The target was CCR4-NOT transcription complex subunit 9.

Target sequence: VATFILQKILLDDTGLAYICQTYERFSHVAMILGKMVLALSKDPSARLLKHVVRCYLRLSDNPRAKEALRQCLPDQLKDSTFLPVLKDDNTTKRWLSQLIKNLQEPGLADPRTIAMPQ

Starting minibinder sequence: SEEEEEEIDEEDIEIIIRIAKMLLELIKDSKMSAEELERYMDIVYLFEEYVESRKDKLPKKVYKLLKEMLKEAIKILKKKLKKAQ

Here is the predicted structure of the unmutated complex.
Amino acid sequence: VATFILQKILLDDTGLAYICQTYERFSHVAMILGKMVLALSKDPSARLLKHVVRCYLRLSDNPRAKEALRQCLPDQLKDSTFLPVLKDDNTTKRWLSQLIKNLQEPGLADPRTIAMPQ
Amino acid sequence: SEEEEEEIDEEDIEIIIRIAKMLLELIKDSKMSAEELERYMDIVYLFEEYVESRKDKLPKKVYKLLKEMLKEAIKILKKKLKKAQ
């Protein structure tokens, strides 16, 4: 439920912008979400995982946060860890697939490094 | 049908406090339209409902701290909303 509050903040444009304005704020949120992913890997909850995935997906809407997530997204979201928990949750599966896809696309975080769009 | 999805314990207490602090600072530091202020008022009330629903699972000092932070957030939001009118 605390994640639900965090989700509400992130879904608001002002909230997302505030959290992503500095690395310090982003890193606090990323740490919270990472701890929740670790806990979920030990004691799964489809409902809580849904909130966590939505939070990550929302963060990926911000270009700087998206680039940071490429480096720090928990591996458990990228492998098969949560597939059994999500078997009947098509919405969260779709959000997770979109999140992974967003993070694999080249970003334009720095104009000098012009991403290699494929 | 948002029921009890929580089985997270002391780790959650620290996380809850961090979220409350972040929300309060966001409200203090951000310029908001009247519409945004109303939305954040709703978020703070939702958070108060959550804290109240967990009253028996939170240490008394933590419960009181959270209530004070959320009351302060509401006070600031009401003040800003009054000026935005």

All structures and outcomes described here were predicted by computation, and none was measured in an assay.

The first round made the binder edits E2Q and F47H, and the variant was predicted to bind worse than the starting design, which remained the incumbent. Loop residue E2 lost its salt bridge to target R47. On helix 2, H47 still lay against target I5, but a polar imidazole was probably a poorer partner than a phenyl ring for that aliphatic side chain.

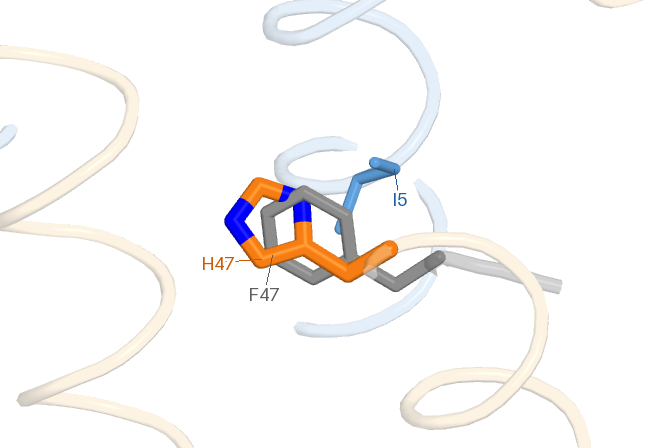
F47H beside target I5, with the old side chain in gray, the new one in orange and the target in blue. Each close-up shows one of several predicted models, with close polar atoms joined by dashes; the text follows the consensus of the predictions, so the two can differ.

Round 2 combined L23V, E25S, Y40R and Y50M, and the modelled interface deteriorated sharply. Previously, L23 had touched target I9, E25 had grazed target Y18, Y40 had hydrogen-bonded to target D12 and the backbone of target G15, and Y50 had met target V1. The variant could not be placed reliably on the target, so the damage could not be traced.

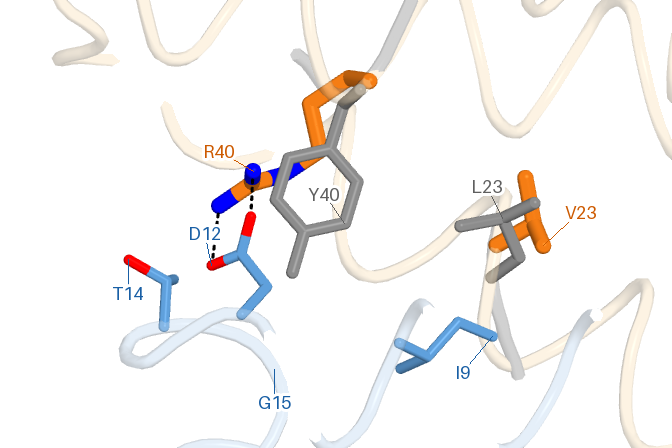
Y40R and L23V with target I9, D12, T14 and G15.

In round 3, I16Q and I43L were predicted to be helpful, and the variant became the incumbent. Position 16 on helix 1 still only brushed target A2, and position 43 on helix 2 stayed against target K8. Elsewhere, binder R18 gained contact with target M31, while binder L46 left target K8. These small rearrangements offered no clear explanation.

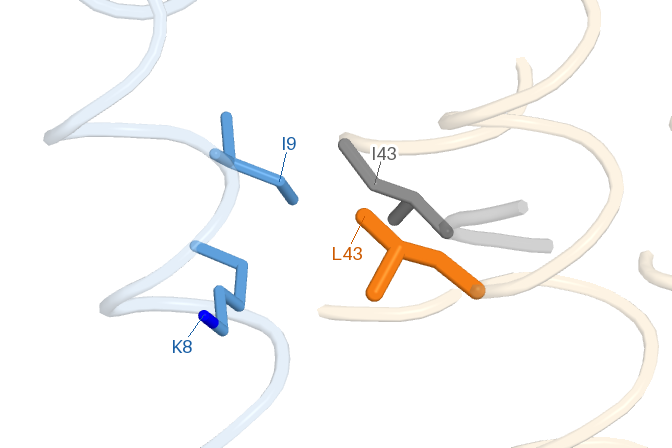
I43L with target K8 and I9.

Round 4 introduced L26M and D29Y on helix 1, a pair predicted to be harmful. M26 kept leucine's contact with target Y18 and exchanged target G15 for I9. D29 had rested against target Y18 and hydrogen-bonded to it, whereas Y29 found no lasting partner, suggesting that a short polar side chain fitted there better.

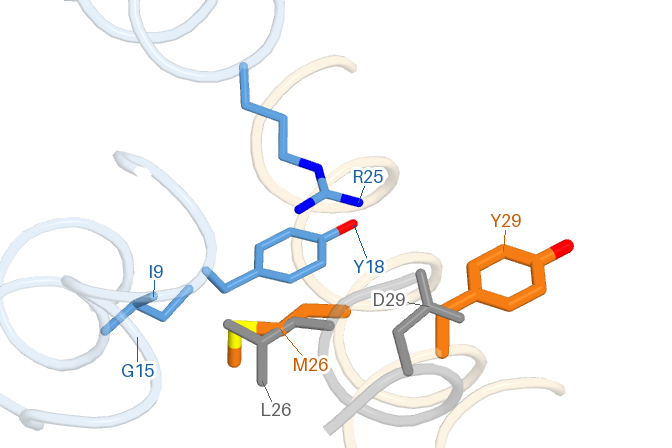
L26M and D29Y with target I9, G15, Y18 and R25.

E4R, R18F and R39H, in round 5, were predicted to be harmless but brought no gain and were not kept. Position 4 stayed clear of the target. F18 retained arginine's contact with target I32 and met target H28 in place of M31. H39 gave up the salt bridge to target D12 and only grazed target K8, so that bridge was either dispensable or compensated for.

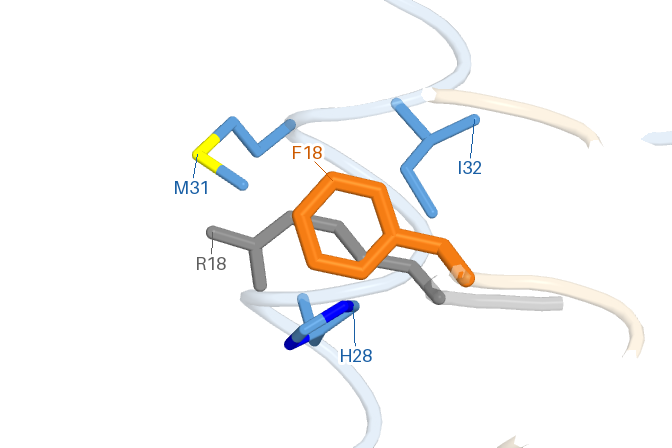
R18F with target H28, M31 and I32.

Round 6 tried D9S and E14D; predicted binding was essentially unchanged, and the incumbent stood. Loop residue D9 had merely skimmed target V1, A2 and T3, so serine gave up little. On helix 1, the shorter D14 preserved the salt bridge to target K35.

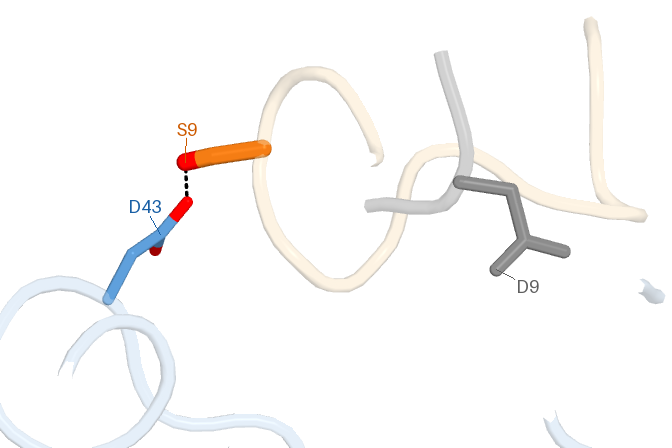
D9S with target D43, the old binder laid onto the new pose.

With I8K and I19Y in round 7, the design was predicted to bind much worse. Loop position 8 made no stable target contact in either form. On helix 1, I19 had touched target A2, and tyrosine also reached target L6 and I32. However, binder E14 lost its bridge to target K35, and binder R18 lost target M31 and I32. The bulky ring may have gained its contacts by displacing its neighbours.

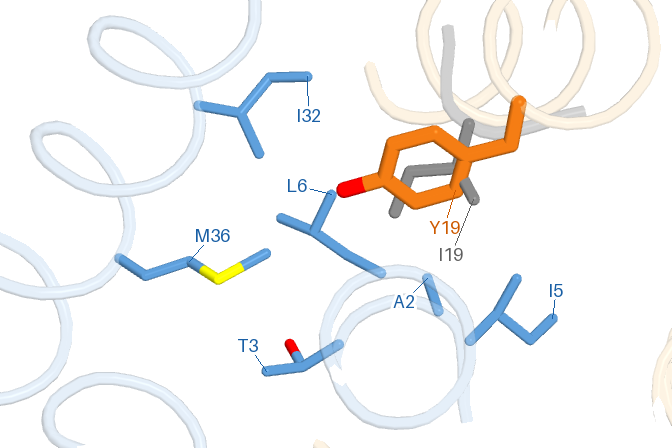
I19Y among target A2, L6, I32 and M36.

Round 8 brought E4I, I19E and M22A, which together were predicted to be very harmful. No dependable binding geometry emerged. Binder E4 had been free of the target, but binder I19 had met target A2, and binder M22 had lain against target I19 and V29. Placing a charge on this nonpolar surface and stripping away most of the methionine were both plausible causes.

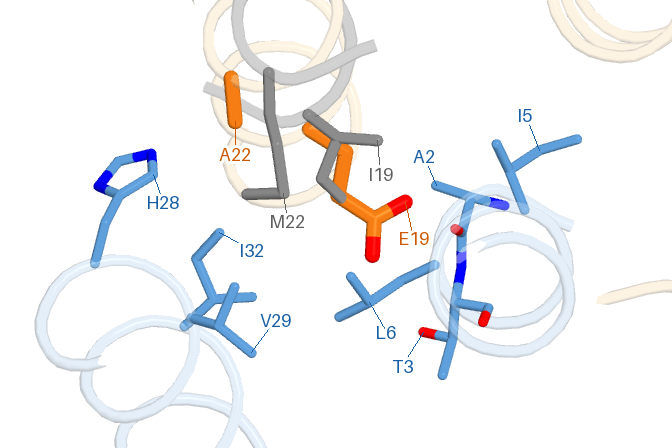
I19E and M22A with target A2, I5, L6, V29 and I32.

In round 9, L26R and R39K made the modelled interface deteriorate. K39 preserved the salt bridge to target D12. R26 stayed against target Y18 and traded contact with target G15 for a hydrogen bond to target T14. Nearby, binder M22 lost its packing with target V29, as did binder D29 with target Y18, perhaps because the long charged side chain unsettled helix 1.

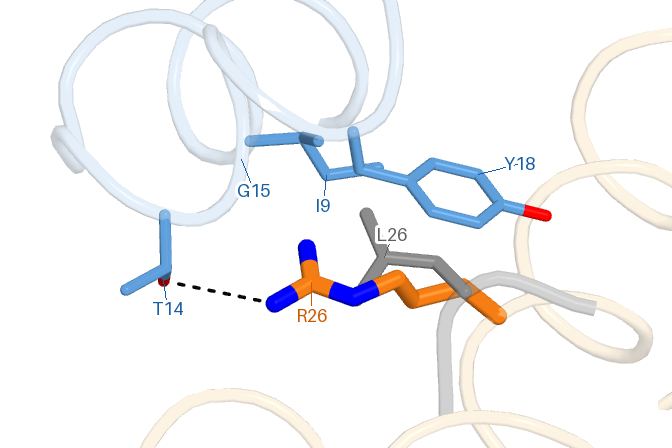
L26R with target I9, T14, G15 and Y18.

Round 10 paired I8Y with F47I, and the result was predicted to bind worse. Position 8 again stayed off the target. I47 kept phenylalanine's contact with target I5 but met target F4 instead of A2. New contacts appeared elsewhere, including binder Y50 with target F4, yet binder E14 lost its bridge to target K35 and binder R18 left target M31. The branched side chain may have seated the binder differently from the flat ring.

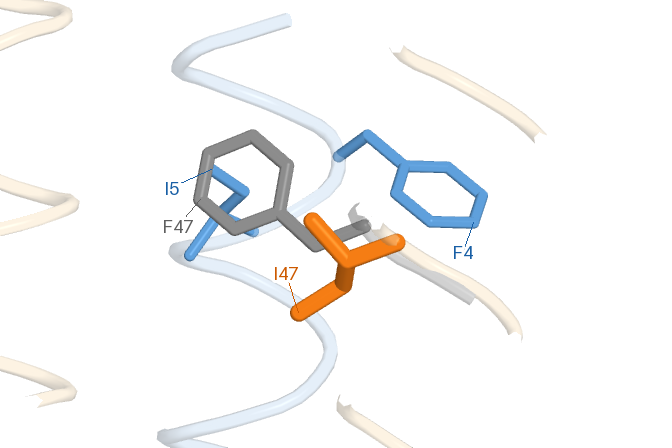
F47I with target F4 and I5, the old binder laid onto the new pose.

I8M, D9S and L26V followed in round 11, and the modelled interface deteriorated greatly. Neither new loop residue engaged the target. V26 kept target Y18 but lost target G15, while binder M22 gained target L6. Such modest changes did not explain so large a decline.

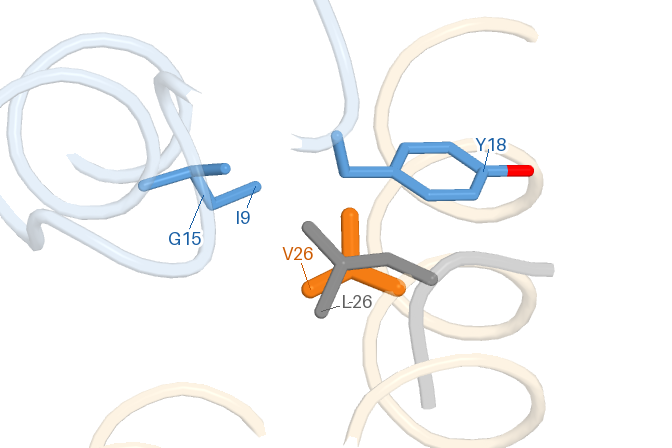
L26V with target I9, G15 and Y18.

Round 12, with E4W and Y40I, was predicted to be harmful. The previously unengaged position 4 now lay against target V1 and F4, and the binder shifted on the target. On helix 2, Y40 had both pressed against target D12 and hydrogen-bonded to it. Isoleucine, shorter and without a hydroxyl, did neither, although its effect could not be separated from the tryptophan's.

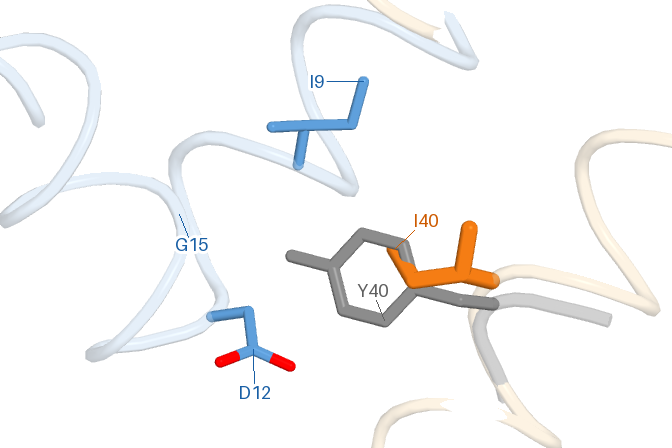
Y40I with target I9, D12 and G15.

In round 13, E36Q and Y50D on helix 2 improved the modelled interface, and both were carried forward. E36 had hydrogen-bonded to target T14 while holding its negative charge close to target D12. Glutamine has nearly the same shape but is neutral and can donate hydrogen bonds, and it bonded to both. Turning a repulsion into an attraction was the likeliest source of the gain, though D50, which kept tyrosine's contact with target V1, may have contributed.

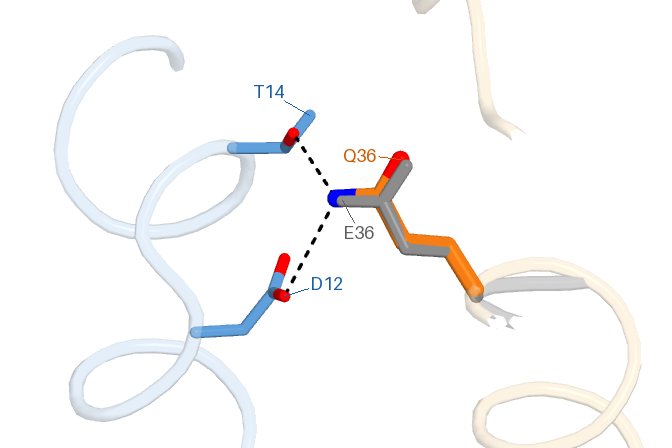
E36Q with target D12 and T14.

Round 14 made E25A, L26V and E52K; the variant was predicted to bind better and became the incumbent. A25 settled against target Y18, which glutamate had only grazed. V26 kept target Y18 but relinquished target I9 and G15, binder L23 gained target I5, and position 52 stayed outside the interface. Small nonpolar groups may have suited the target's aromatic ring. L26V had also been part of round 11, a reminder that an edit cannot be judged apart from its companions and background.

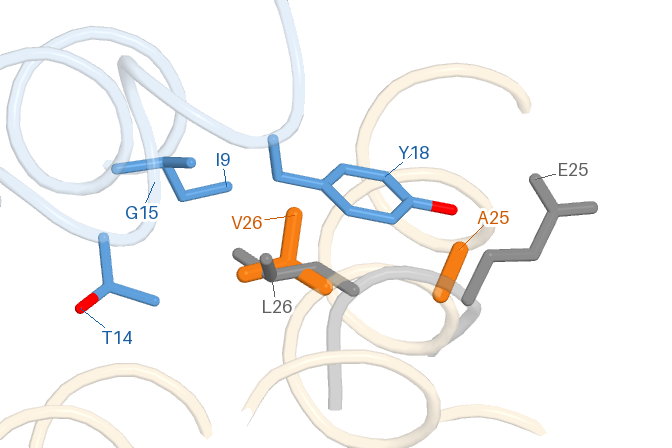
L26V and E25A with target I9, T14, G15 and Y18.

The edits of round 15, E4T, E14Q, A25V and Y40M, were predicted to be severely harmful. The model found no trustworthy placement for the binder. Q14 lacked the charge that had paired with target K35, V25 added bulk where alanine had met target Y18, and M40 lacked the hydroxyl that had bonded to target D12. Any of these could have mattered.

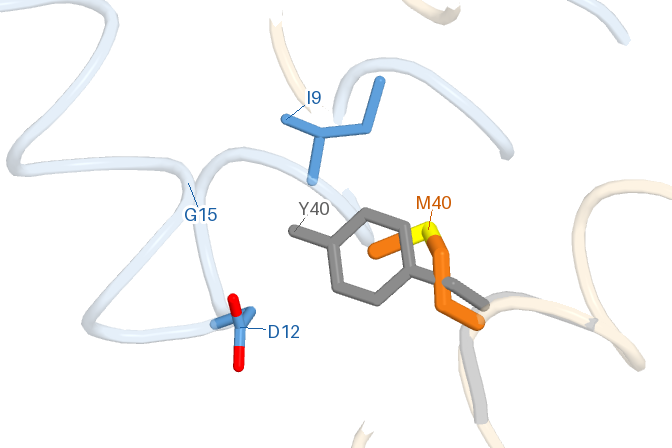
Y40M with target I9, D12 and G15, the variant laid onto the earlier design's pose.

Round 16 changed loop residues through E11Y and M32S, and the design was predicted to bind far worse. Position 11 had no persistent target contact before or after, and position 32 still just brushed target T14. Binder I15 gained target I32 and binder L23 lost target I5, which left the size of the effect unexplained.

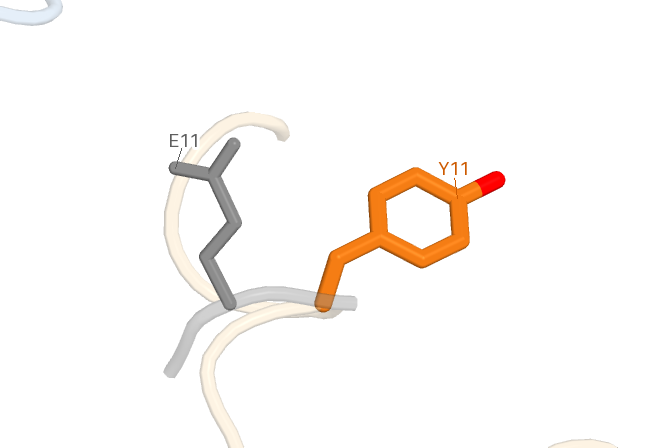
E11Y, with the old binder laid onto the new pose and no target residue near enough to draw.

Under R18D, A25F, Q36R and L43R in round 17, the modelled interface deteriorated markedly. D18 still hydrogen-bonded to target H28 but no longer reached target M31 and I32, as the long arginine had. F25 remained against target Y18, while binder D29 lost its hold on that residue, possibly through crowding. R43 kept target K8 but lost target I5. R36 replaced glutamine's hydrogen bonds with a salt bridge to target D12, which did not rescue the combination.

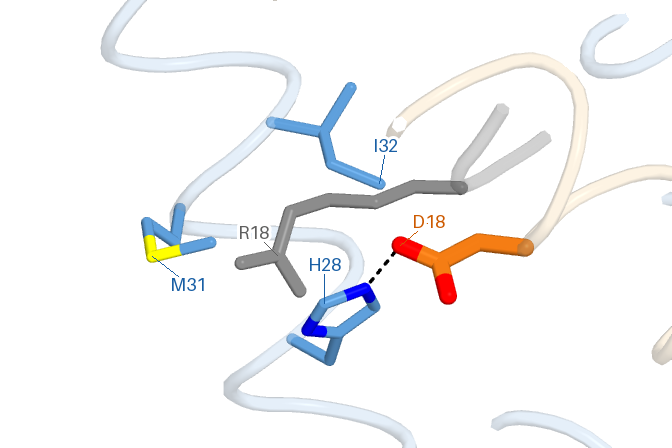
R18D with target H28, M31 and I32.

Round 18 combined E14M, M22R and Q36F, and was predicted to be highly harmful. No reliable complex was obtained. Each edit reversed the character of a contact: nonpolar side chains replaced the partners of target K35 and of target D12 and T14, while a charge replaced the methionine against target I19 and V29. These mismatches were a reasonable explanation, but could not be ranked.

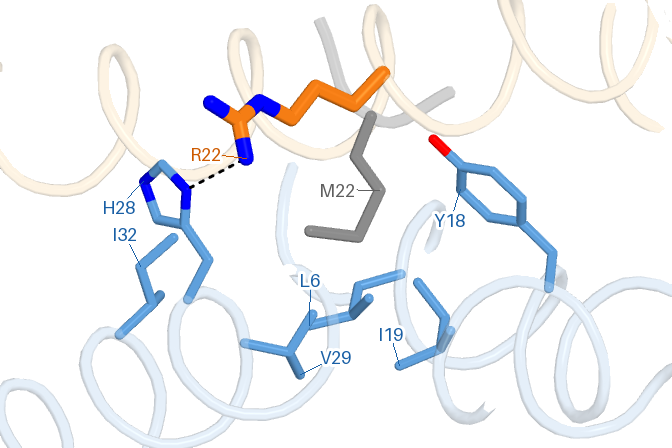
M22R among target L6, Y18, I19, H28, V29 and I32.

In round 19, M22V, D29N, M32L and K67I were predicted to be helpful and were all kept. V22 held target I19 but lost target V29, and N29 preserved aspartate's hydrogen bond and contact with target Y18. L32 rested against target T14, which methionine had only brushed, and binder I19 gained target I32. Position 67 on helix 3 remained away from the target. Snugger packing may have produced the gain, though no edit was tested alone.

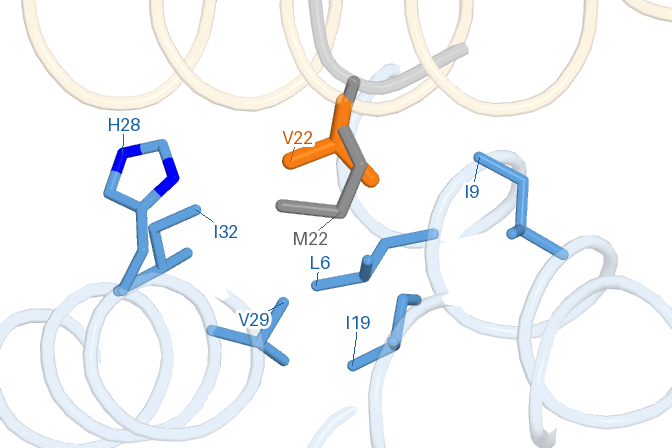
M22V among target L6, I9, I19, H28, V29 and I32.

This last incumbent was the best design overall and was predicted to bind far better than the start, with a confidently modelled interface. It carried I16Q, M22V, E25A, L26V, D29N, M32L, E36Q, I43L, Y50D, E52K and K67I.

Final sequence: SEEEEEEIDEEDIEIQIRIAKVLLAVIKNSKLSAEQLERYMDLVYLFEEDVKSRKDKLPKKVYKLLIEMLKEAIKILKKKLKKAQ

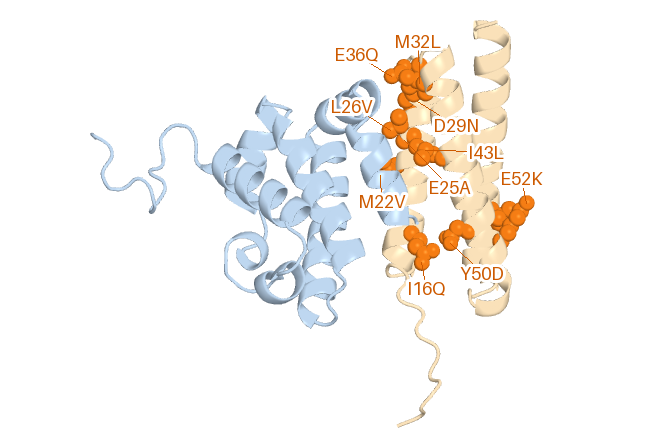
The final complex, with the target in pale blue, the binder in pale orange and the side chains that differ from the start as orange spheres.

The predictions favored a binder that met the target's nonpolar surface with moderately sized aliphatic side chains on helix 1: I19 against target A2, L6 and I32, V22 against target I19, and L23 against target I5 and I9. Around target Y18, they favored small nonpolar residues at binder positions 25 and 26 and a short hydrogen-bonding residue at 29. An acid at binder position 14 paired with target K35, and a long or aromatic side chain at 18 covered target I32.

On helix 2, the predictions favored F47 against target A2 and I5, leucine at 43 beside target K8, and hydrogen-bond donors around target D12, particularly neutral Q36 and the hydroxyl of Y40, with R39 apparently more replaceable. They disfavored variants with a charge at binder position 19 or 22, a large ring at 19, or a replacement for Y40 or F47, and suggested avoiding an acid at 36. Variants edited at binder I8 or E11 also fared poorly for unclear reasons, although E11 did hydrogen-bond to target T3 in the final model. Because every round changed several residues, each of these preferences remained an inference from combinations.